User: The target is the bacterial heme-degrading monooxygenase IsdG: MFVALSRFTVANDMHDAVREAFRARPHLVDRVPGFVRMEVLRPQGCPEEFWLMTWWSDETSFDAWHRSHAYHDSHGGIPKGLKLVPGSTEIRRLERIAE

The starting binder is: QEYPDSFLARALYAIILLAKGNDEEAIRLMKSLMKEIEESGSESDDALVAKHVMMIFFPDFLKQNQ

Structure prediction before any mutation:
């Protein structure tokens, strides 16, 4: 069992919008080979901080998406709006050692 | 510089647009962002977390052009 954990902190008071976007997510990732489940967590009392956790049957299944080709559309304009706390973004690759 | 160049900030903005029903713009931004990340060759946590978020919302990138 492989786990990917991403953490980040929203800086400009857009954390409620991010929370609602995750709550409204399409459940399409459930069809990806090797995907097991996901959870989005936050520390209690810290509404700006997010933990995105996904469980996979193996690391290769997770990495298959990492290597997918980008779509060929031309670049759109860069939107201004959402900001992150500098240095807050981290991904960790984890193995399950107990359940 | 940390804000304007963040791949993750752009991915999060796109999923907010998607949640508000602006599907076409959200999809366009994510496709462009994914192409930028891959062309840059970046493996920073910013790029990797951006991909992690987009995997949740647009897993079909694994199937495109196959």
């Amino acid at each position: 069992m492989f786990v990917a954990l991403s953490r980040f902190t929203v800086a400009n008071d857009m954390h409620d919008a991010v929370r609602e976007a995750f709550r409204a997510r399409p459940h399409l990732v459930d069809r990806v080979p090797g995907f097991v489940r996901m959870e989005v967590l936050r520390p209690q009392g810290c509404p700006e901080e997010f933990w995105l956790m996904t469980w996979w049957s193996d690391e290769t299944s997770f990495d298959a998406w990492h290597r997918s080709h980008a779509y060929h559309d031309s670049h759109g304009g860069i939107p201004k709006g959402l900001k992150l706390v500098p240095g807050s973004t981290e991904i960790r690759r984890l193995e399950r050692i107990a359940e | 510089q940390e804000y304007p160049d963040s791949f993750l900030a752009r991915a999060l903005y796109a999923i907010i647009l998607l949640a508000k029903g602006n599907d076409e713009e959200a999809i366009r931004l994510m496709k462009s962002l994914m192409k930028e990340i891959e062309e840059s060759g970046s493996e920073s946590d910013d790029a990797l977390v951006a991909k992690h978020v987009m995997m949740i919302f647009f897993p079909d990138f694994l199937k495109q052009n196959q």

Expert: Every structure and binding change here comes from a computational model of the interface, not from measurement.

User: The first step makes I16V and K51G in the binder. Ile16 touches the target's Ala17 and Val18, while Lys51 lies against Trp65 and His66, hydrogen-bonding to the latter's backbone. How does recognition change?

Expert: Predicted recognition worsens, and no reliable pose emerges. Valine offers less nonpolar surface, and glycine removes a side chain and can loosen a helix, so either could be responsible.

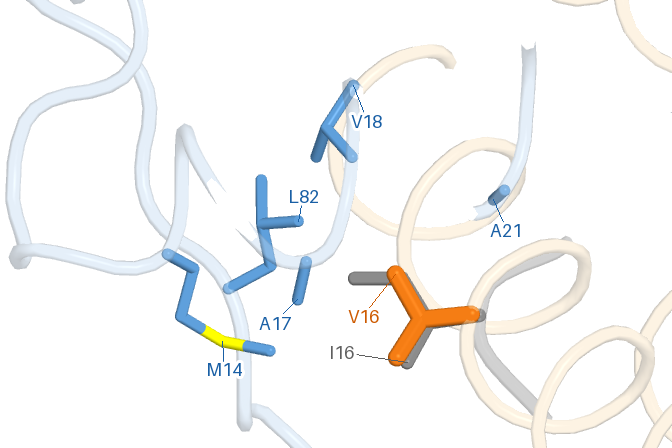
I16V near the target's Ala17 and Val18, with the old side chain gray, the new one orange and target residues blue. These views use one predicted model apiece and draw its polar contacts as dashes; the text counts only contacts that most of the models share.

User: Do D45Y and I56E improve affinity? Asp45 touches the target's Glu90 and hydrogen-bonds to the Ile91 backbone; Ile56 sits against Arg25, Val29, Met38 and Leu52.

Expert: No, predicted affinity drops sharply, and the binder cannot be placed with confidence. A charge in Ile56's largely greasy pocket is probably costly, though tyrosine may also disrupt Asp45's bond.

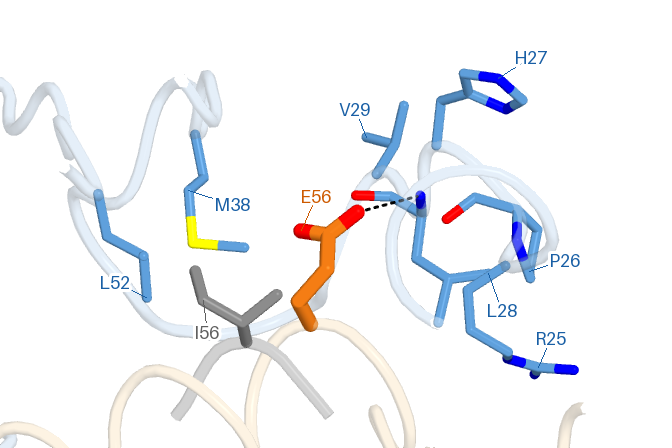
I56E with the target's Arg25, Val29, Met38 and Leu52.

User: Predict the consequence of L8M and I16L for engagement. Leu8 rests on the target's Phe8, Leu84 and Thr89, and Ile16 on Ala17 and Val18.

Expert: Engagement is predicted to weaken. Met8 keeps the same partners and Leu16 adds Leu82, but the binder's Ala9 loses Leu82 and its Ile15 leaves Ala21 and Phe22. The altered shapes may unsettle the first helix.

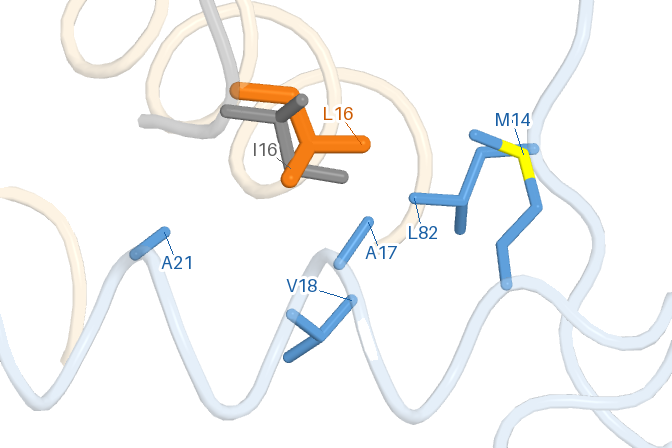
I16L with the target's Ala17, Val18 and Leu82.

User: How would M55R with I56M fare against the incumbent, still the starting design? Met55 meets the target's Trp56, Phe62 and Trp65, and Ile56 fills the pocket by Val29 and Met38.

Expert: Far worse, by prediction, with no dependable pose. Arginine brings charge into an aromatic cluster and methionine replaces a compact, branched side chain with a flexible one; both plausibly hurt.

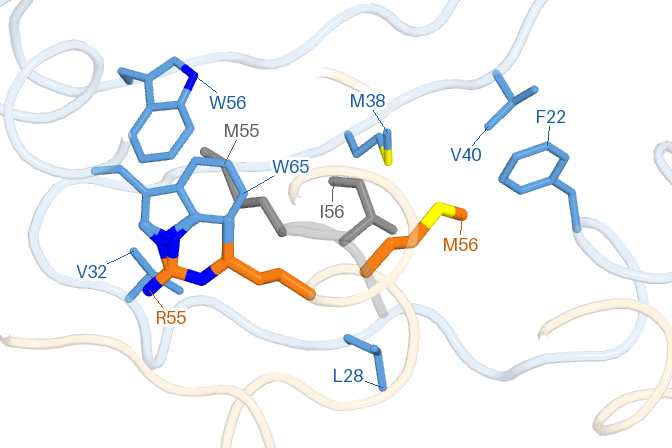
I56M and M55R with the target's Met38, Trp56 and Trp65.

User: Do A9L and K35R undermine what the incumbent does well? Ala9 touches the target's Leu82 and Leu84, and Lys35 touches Ala70.

Expert: Yes, they are predicted to undermine it. Leu9 adds Lys83 and Arg35 moves to His72 and Asp73, but the binder's Leu12 loses Leu82 and its Asp45 loses the bond to Ile91. Those losses may outweigh the gains.

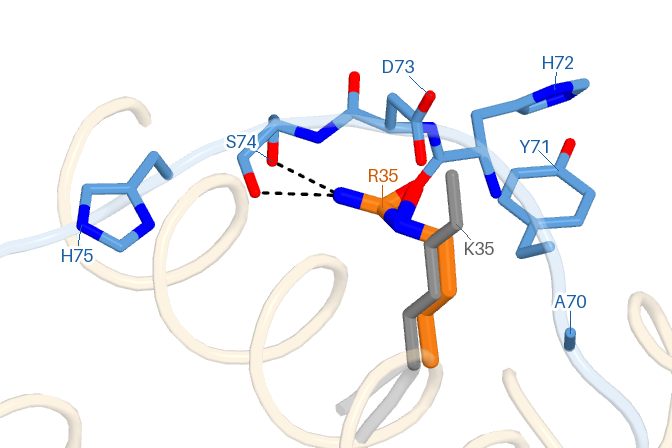
K35R with the target's Ala70, His72 and Asp73.

User: Is the V49A, Q64P variant a weaker or stronger partner? Val49 presses on the target's Ser6, Thr89 and Ile91, and Gln64 on Tyr71.

Expert: Stronger, the model suggests, so it becomes the incumbent. Ala49 only grazes valine's former partners, and Pro64 lies on Trp65. The binder's Leu12 gains Phe22, and its Asp45 now also leans on Ile91. A smaller residue may let the third helix settle against the target's strands, or proline may steady the tail.

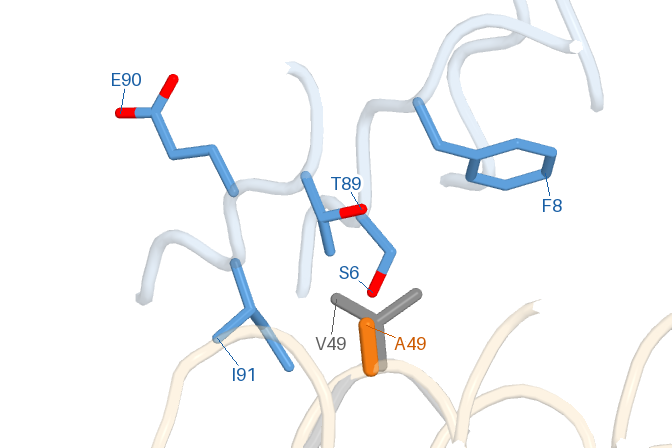
V49A with the target's Ser6, Thr89 and Ile91.

User: How do Q1W, K31A and P64H alter recognition? Gln1 has no steady partner, Lys31 now touches the target's His72, and Pro64 touches Trp65.

Expert: Modelled recognition worsens. Trp1 merely brushes Lys83, while Ala31 and His64 make no lasting contact. The step seems to give up useful packing for little return.

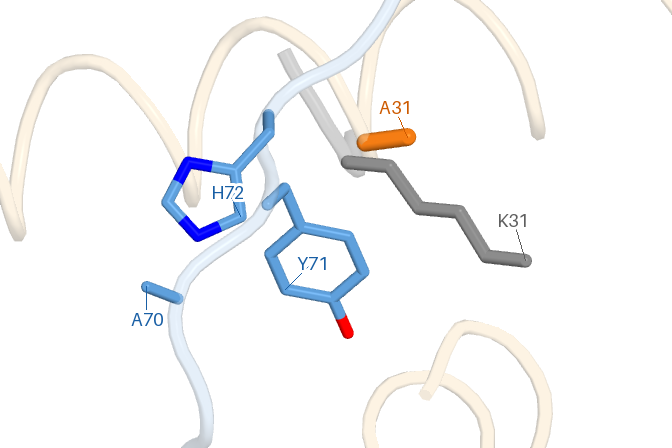
K31A with the target's Ala70, Tyr71 and His72.

User: Would M55F and I56V raise affinity? Met55 lies among the target's Trp56, Phe62, Trp65 and His66; Ile56 now meets Val29, Met38 and Thr54.

Expert: No, affinity is expected to fall. Phe55 trades Phe62 and His66 for Val29 and Val32, Val56 touches Met38 and Leu52, and the binder's Leu48 loses its hold on His66. Both changes are nonpolar, which suggests that shape matters here too.

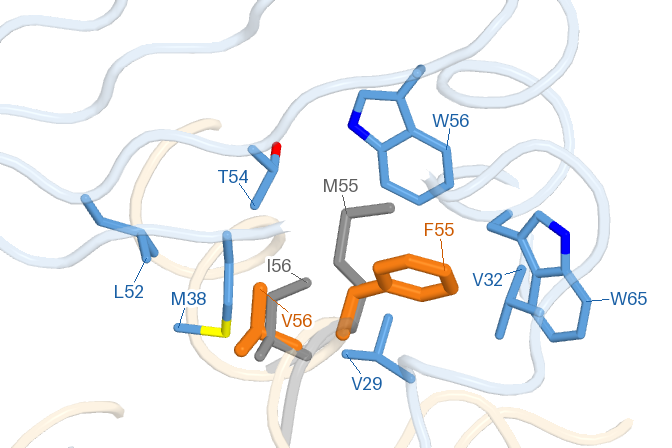
M55F and I56V with the target's Val29, Met38, Trp56 and Trp65.

User: What should D45K, I56F and L62T do to engagement? Asp45 touches the target's Glu90 and Ile91, Ile56 touches Val29, Met38 and Thr54, and Leu62 touches Ser68 and Ala70.

Expert: Predicted engagement is much weaker. Lys45 bonds to the Thr89 backbone, Phe56 adds Phe35 and Thr62 shifts to Val32, while the binder's His52 loses Ile91 and its Met55 loses His66. The bulky ring may displace the third helix, though the other changes could contribute.

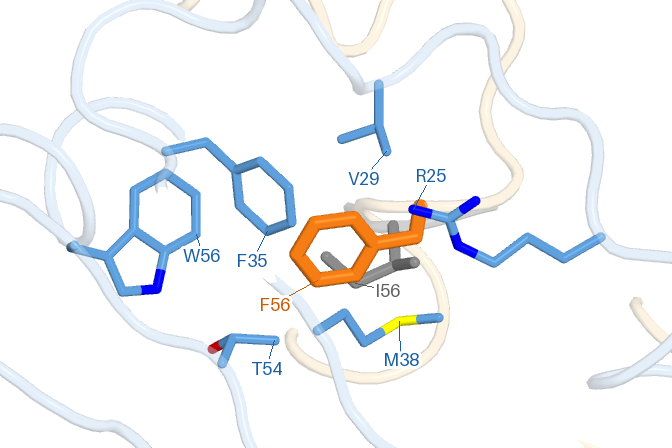
I56F with the target's Val29, Phe35, Met38 and Thr54.

User: How would Y3D with M55F compare with the incumbent? Tyr3 rests on the target's Lys83 and Pro86, and Met55 on Trp56, Phe62, Trp65 and His66.

Expert: Worse, according to the model. Asp3 has no steady partner, and Phe55 keeps only Trp65 and His66. A rigid ring may fit this cluster less well than pliable methionine, but the loss of tyrosine clouds that reading.

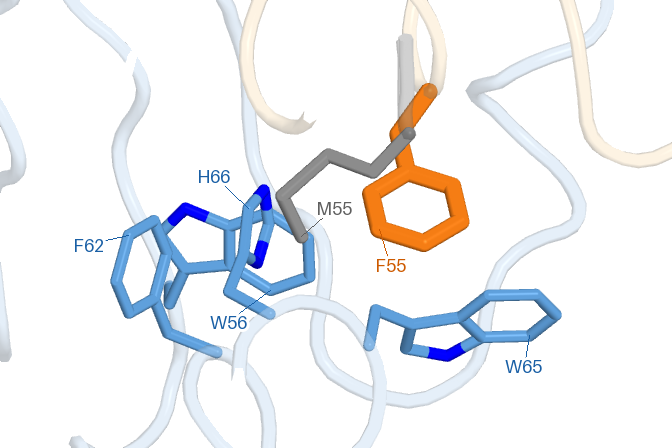
M55F with the target's Trp56, Phe62, Trp65 and His66.

User: Do A9I, Y13L and K31Y undercut the incumbent? Ala9 touches the target's Leu82 and Leu84, Tyr13 touches Met14, Pro79 and Leu82, and Lys31 touches His72.

Expert: No, the variant is predicted to keep pace, and the incumbent stays. Ile9 adds Lys83, Leu13 swaps Met14 for Lys80, and Tyr31 adds Ala70. The binder's Lys35 gains a salt bridge to Asp73, while its Lys51 loses packing on His66. Gains and losses may simply cancel.

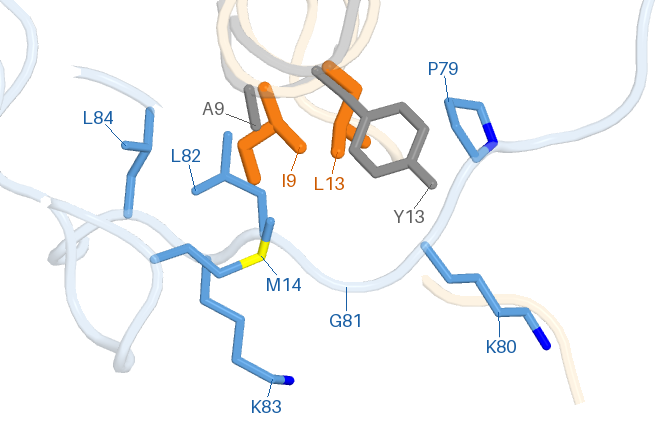
Y13L and A9I with the target's Met14, Pro79, Leu82 and Leu84.

User: Do Q1S and L48E make a weaker or stronger partner? Gln1 has no lasting contact. Leu48 touches the target's His66 and Ile91, and its backbone hydrogen-bonds to His66.

Expert: Stronger, by prediction, and both changes carry forward. Ser1 stays free, and Glu48 keeps leucine's partners and backbone bond. Glutamate may suit the neighbouring histidine while its stem still packs, but the contacts don't explain the gain.

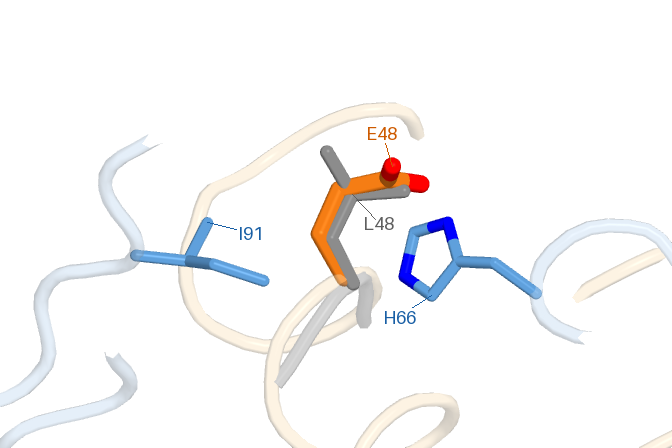
L48E with the target's His66 and Ile91.

User: How does recognition respond to S32E, L33V and M55G? Ser32 grazes the target's Ser74, Gly76 and Ile78, Leu33 has no steady partner, and Met55 sits among Trp56, Phe62, Trp65 and His66.

Expert: Predicted recognition worsens greatly. Glu32 touches Gly76, Val33 stays out of contact, and Gly55 only skims Val29 and Trp65. The binder's His52 also loses Phe62. Emptying the aromatic cluster is the likeliest cause.

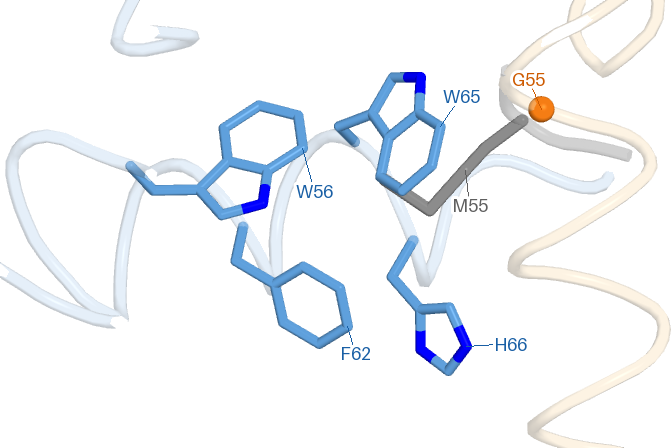
M55G with the target's Trp56, Phe62, Trp65 and His66.

User: Does affinity improve with A49L and P59K? Ala49 lightly touches the target's Ser6, Thr89 and Ile91; Pro59 nestles against Leu28, Val29 and Trp65.

Expert: No, computed affinity falls steeply, and no trustworthy pose is found. Leucine may crowd the target's strands, while lysine puts a flexible, charged side chain on a nonpolar patch.

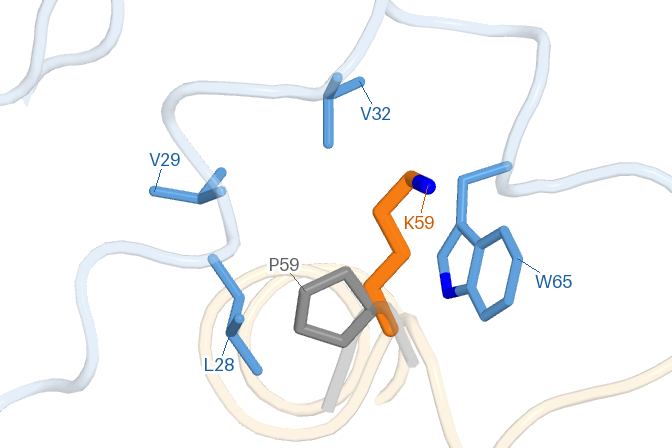
P59K with the target's Leu28, Val29 and Trp65.

User: Predict engagement with L12Y, R28K and K63N. Leu12 meets the target's Phe8, Phe22 and Leu82, and Arg28 brushes Ser74 and His75. Lys63 touches Tyr71 and shares a backbone hydrogen bond with His69.

Expert: Engagement is expected to be far weaker. Tyr12 adds Val18, but the binder's Ile15 loses Ala21 and Phe22. Lys28 remains marginal, and Asn63 gives up the His69 bond and moves to Trp65. Tyrosine may be too large and polar for its pocket, and the rearranged tail may add to the cost.

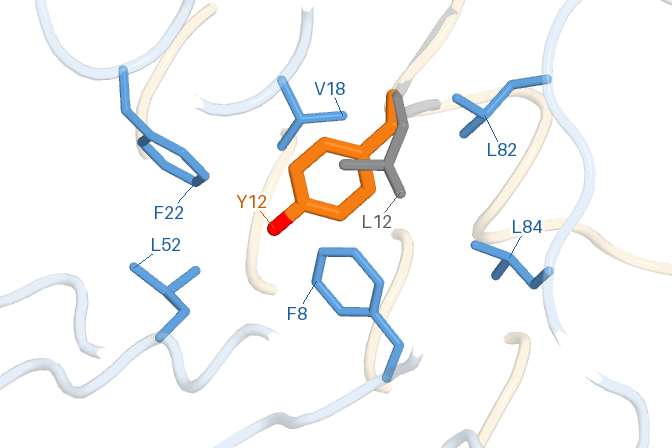
L12Y with the target's Phe8, Val18, Phe22 and Leu82.

User: Were the binder to carry P59D and L62V, how would it fare? Pro59 touches the target's Leu28, Val29 and Trp65, and Leu62 touches Trp65 and Ala70.

Expert: Worse than the incumbent, the model indicates. Asp59 retains only Leu28, and Val62 scarcely reaches that same residue. Both leave Trp65, so the loop probably loses valuable nonpolar packing.

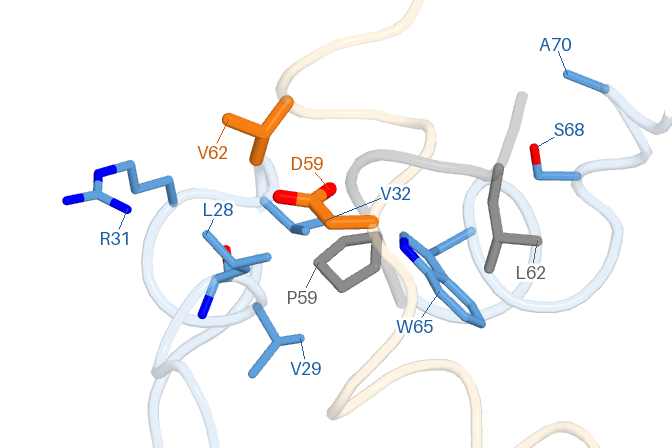
P59D and L62V with the target's Leu28, Val29, Trp65 and Ala70.

User: Do Y3D, P4D and R10M undermine the incumbent? Tyr3 lies on the target's Ala11, Lys83 and Pro86. Pro4 grazes Pro86, and Arg10 grazes Ile78 and Pro79.

Expert: No, they are predicted to build on it, and this variant takes over. Asp3 has no steady partner, Asp4 touches Lys80, and Met10 settles on Ile78. Added negative charge may suit this lysine-bearing loop, and methionine its isoleucine. Y3D also appears in the weaker step with M55F, which casts suspicion on that phenylalanine without isolating it.

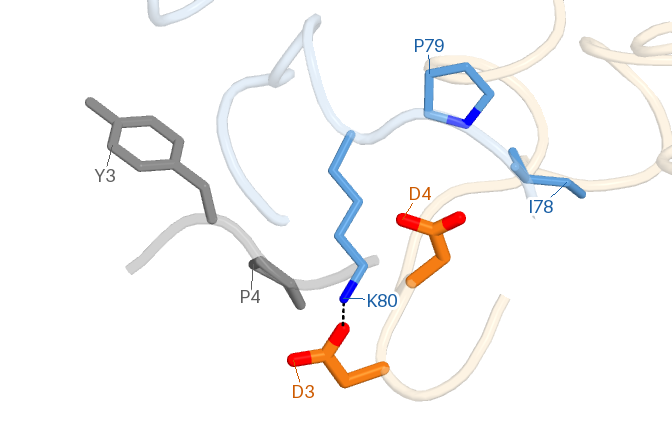
Y3D and P4D, with the old binder laid onto the new pose, by the target's Ile78, Pro79 and Lys80.

User: Which design comes out best overall?

Expert: The one carrying Q1S, Y3D, P4D, R10M, L48E, V49A and Q64P, which is predicted to bind far better than the start, with a confidently modelled interface: SEDDDSFLAMALYAIILLAKGNDEEAIRLMKSLMKEIEESGSESDDAEAAKHVMMIFFPDFLKPNQ

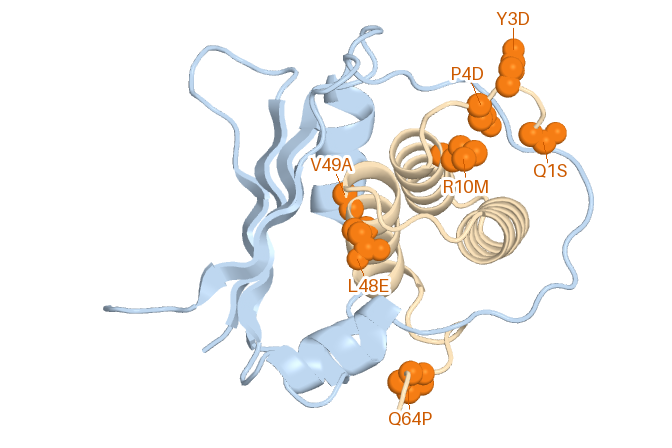
The whole final complex, with the target pale blue, the binder pale orange and side chains that differ from the start as orange spheres.

User: What does this target want from a binder?

Expert: The predictions favor a closely fitted nonpolar core, though every step combines changes, so single-position preferences are inferences.

On the binder's third helix, they favor flexible Met55 among the target's Trp56, Phe62 and Trp65, and branched Ile56 against Val29, Met38 and Thr54. Every step replacing either does worse. The binder's His52 hydrogen-bonds to the target's Ser6 and Thr54, and its Phe57 covers Ala21, Phe22 and Pro26, but neither is varied. Small Ala49 and acidic Asp45 and Glu48 appear to suit the region around the target's Ile91.

On the first helix, the predictions favor aliphatic Leu8, Leu12 and Ile16 against the target's Phe8, Val18, Phe22 and Leu82. In the tail, they favor nonpolar Pro59, Leu62 and Pro64 around the target's Trp65. At the edge, the binder's Asp4 and Met10 seem to complement the target's Lys80 and Ile78.

They disfavor charge at binder positions 55, 56 and 59, aromatic rings at 12, 55 and 56, smaller side chains at 55 and 56, and bulk at 49.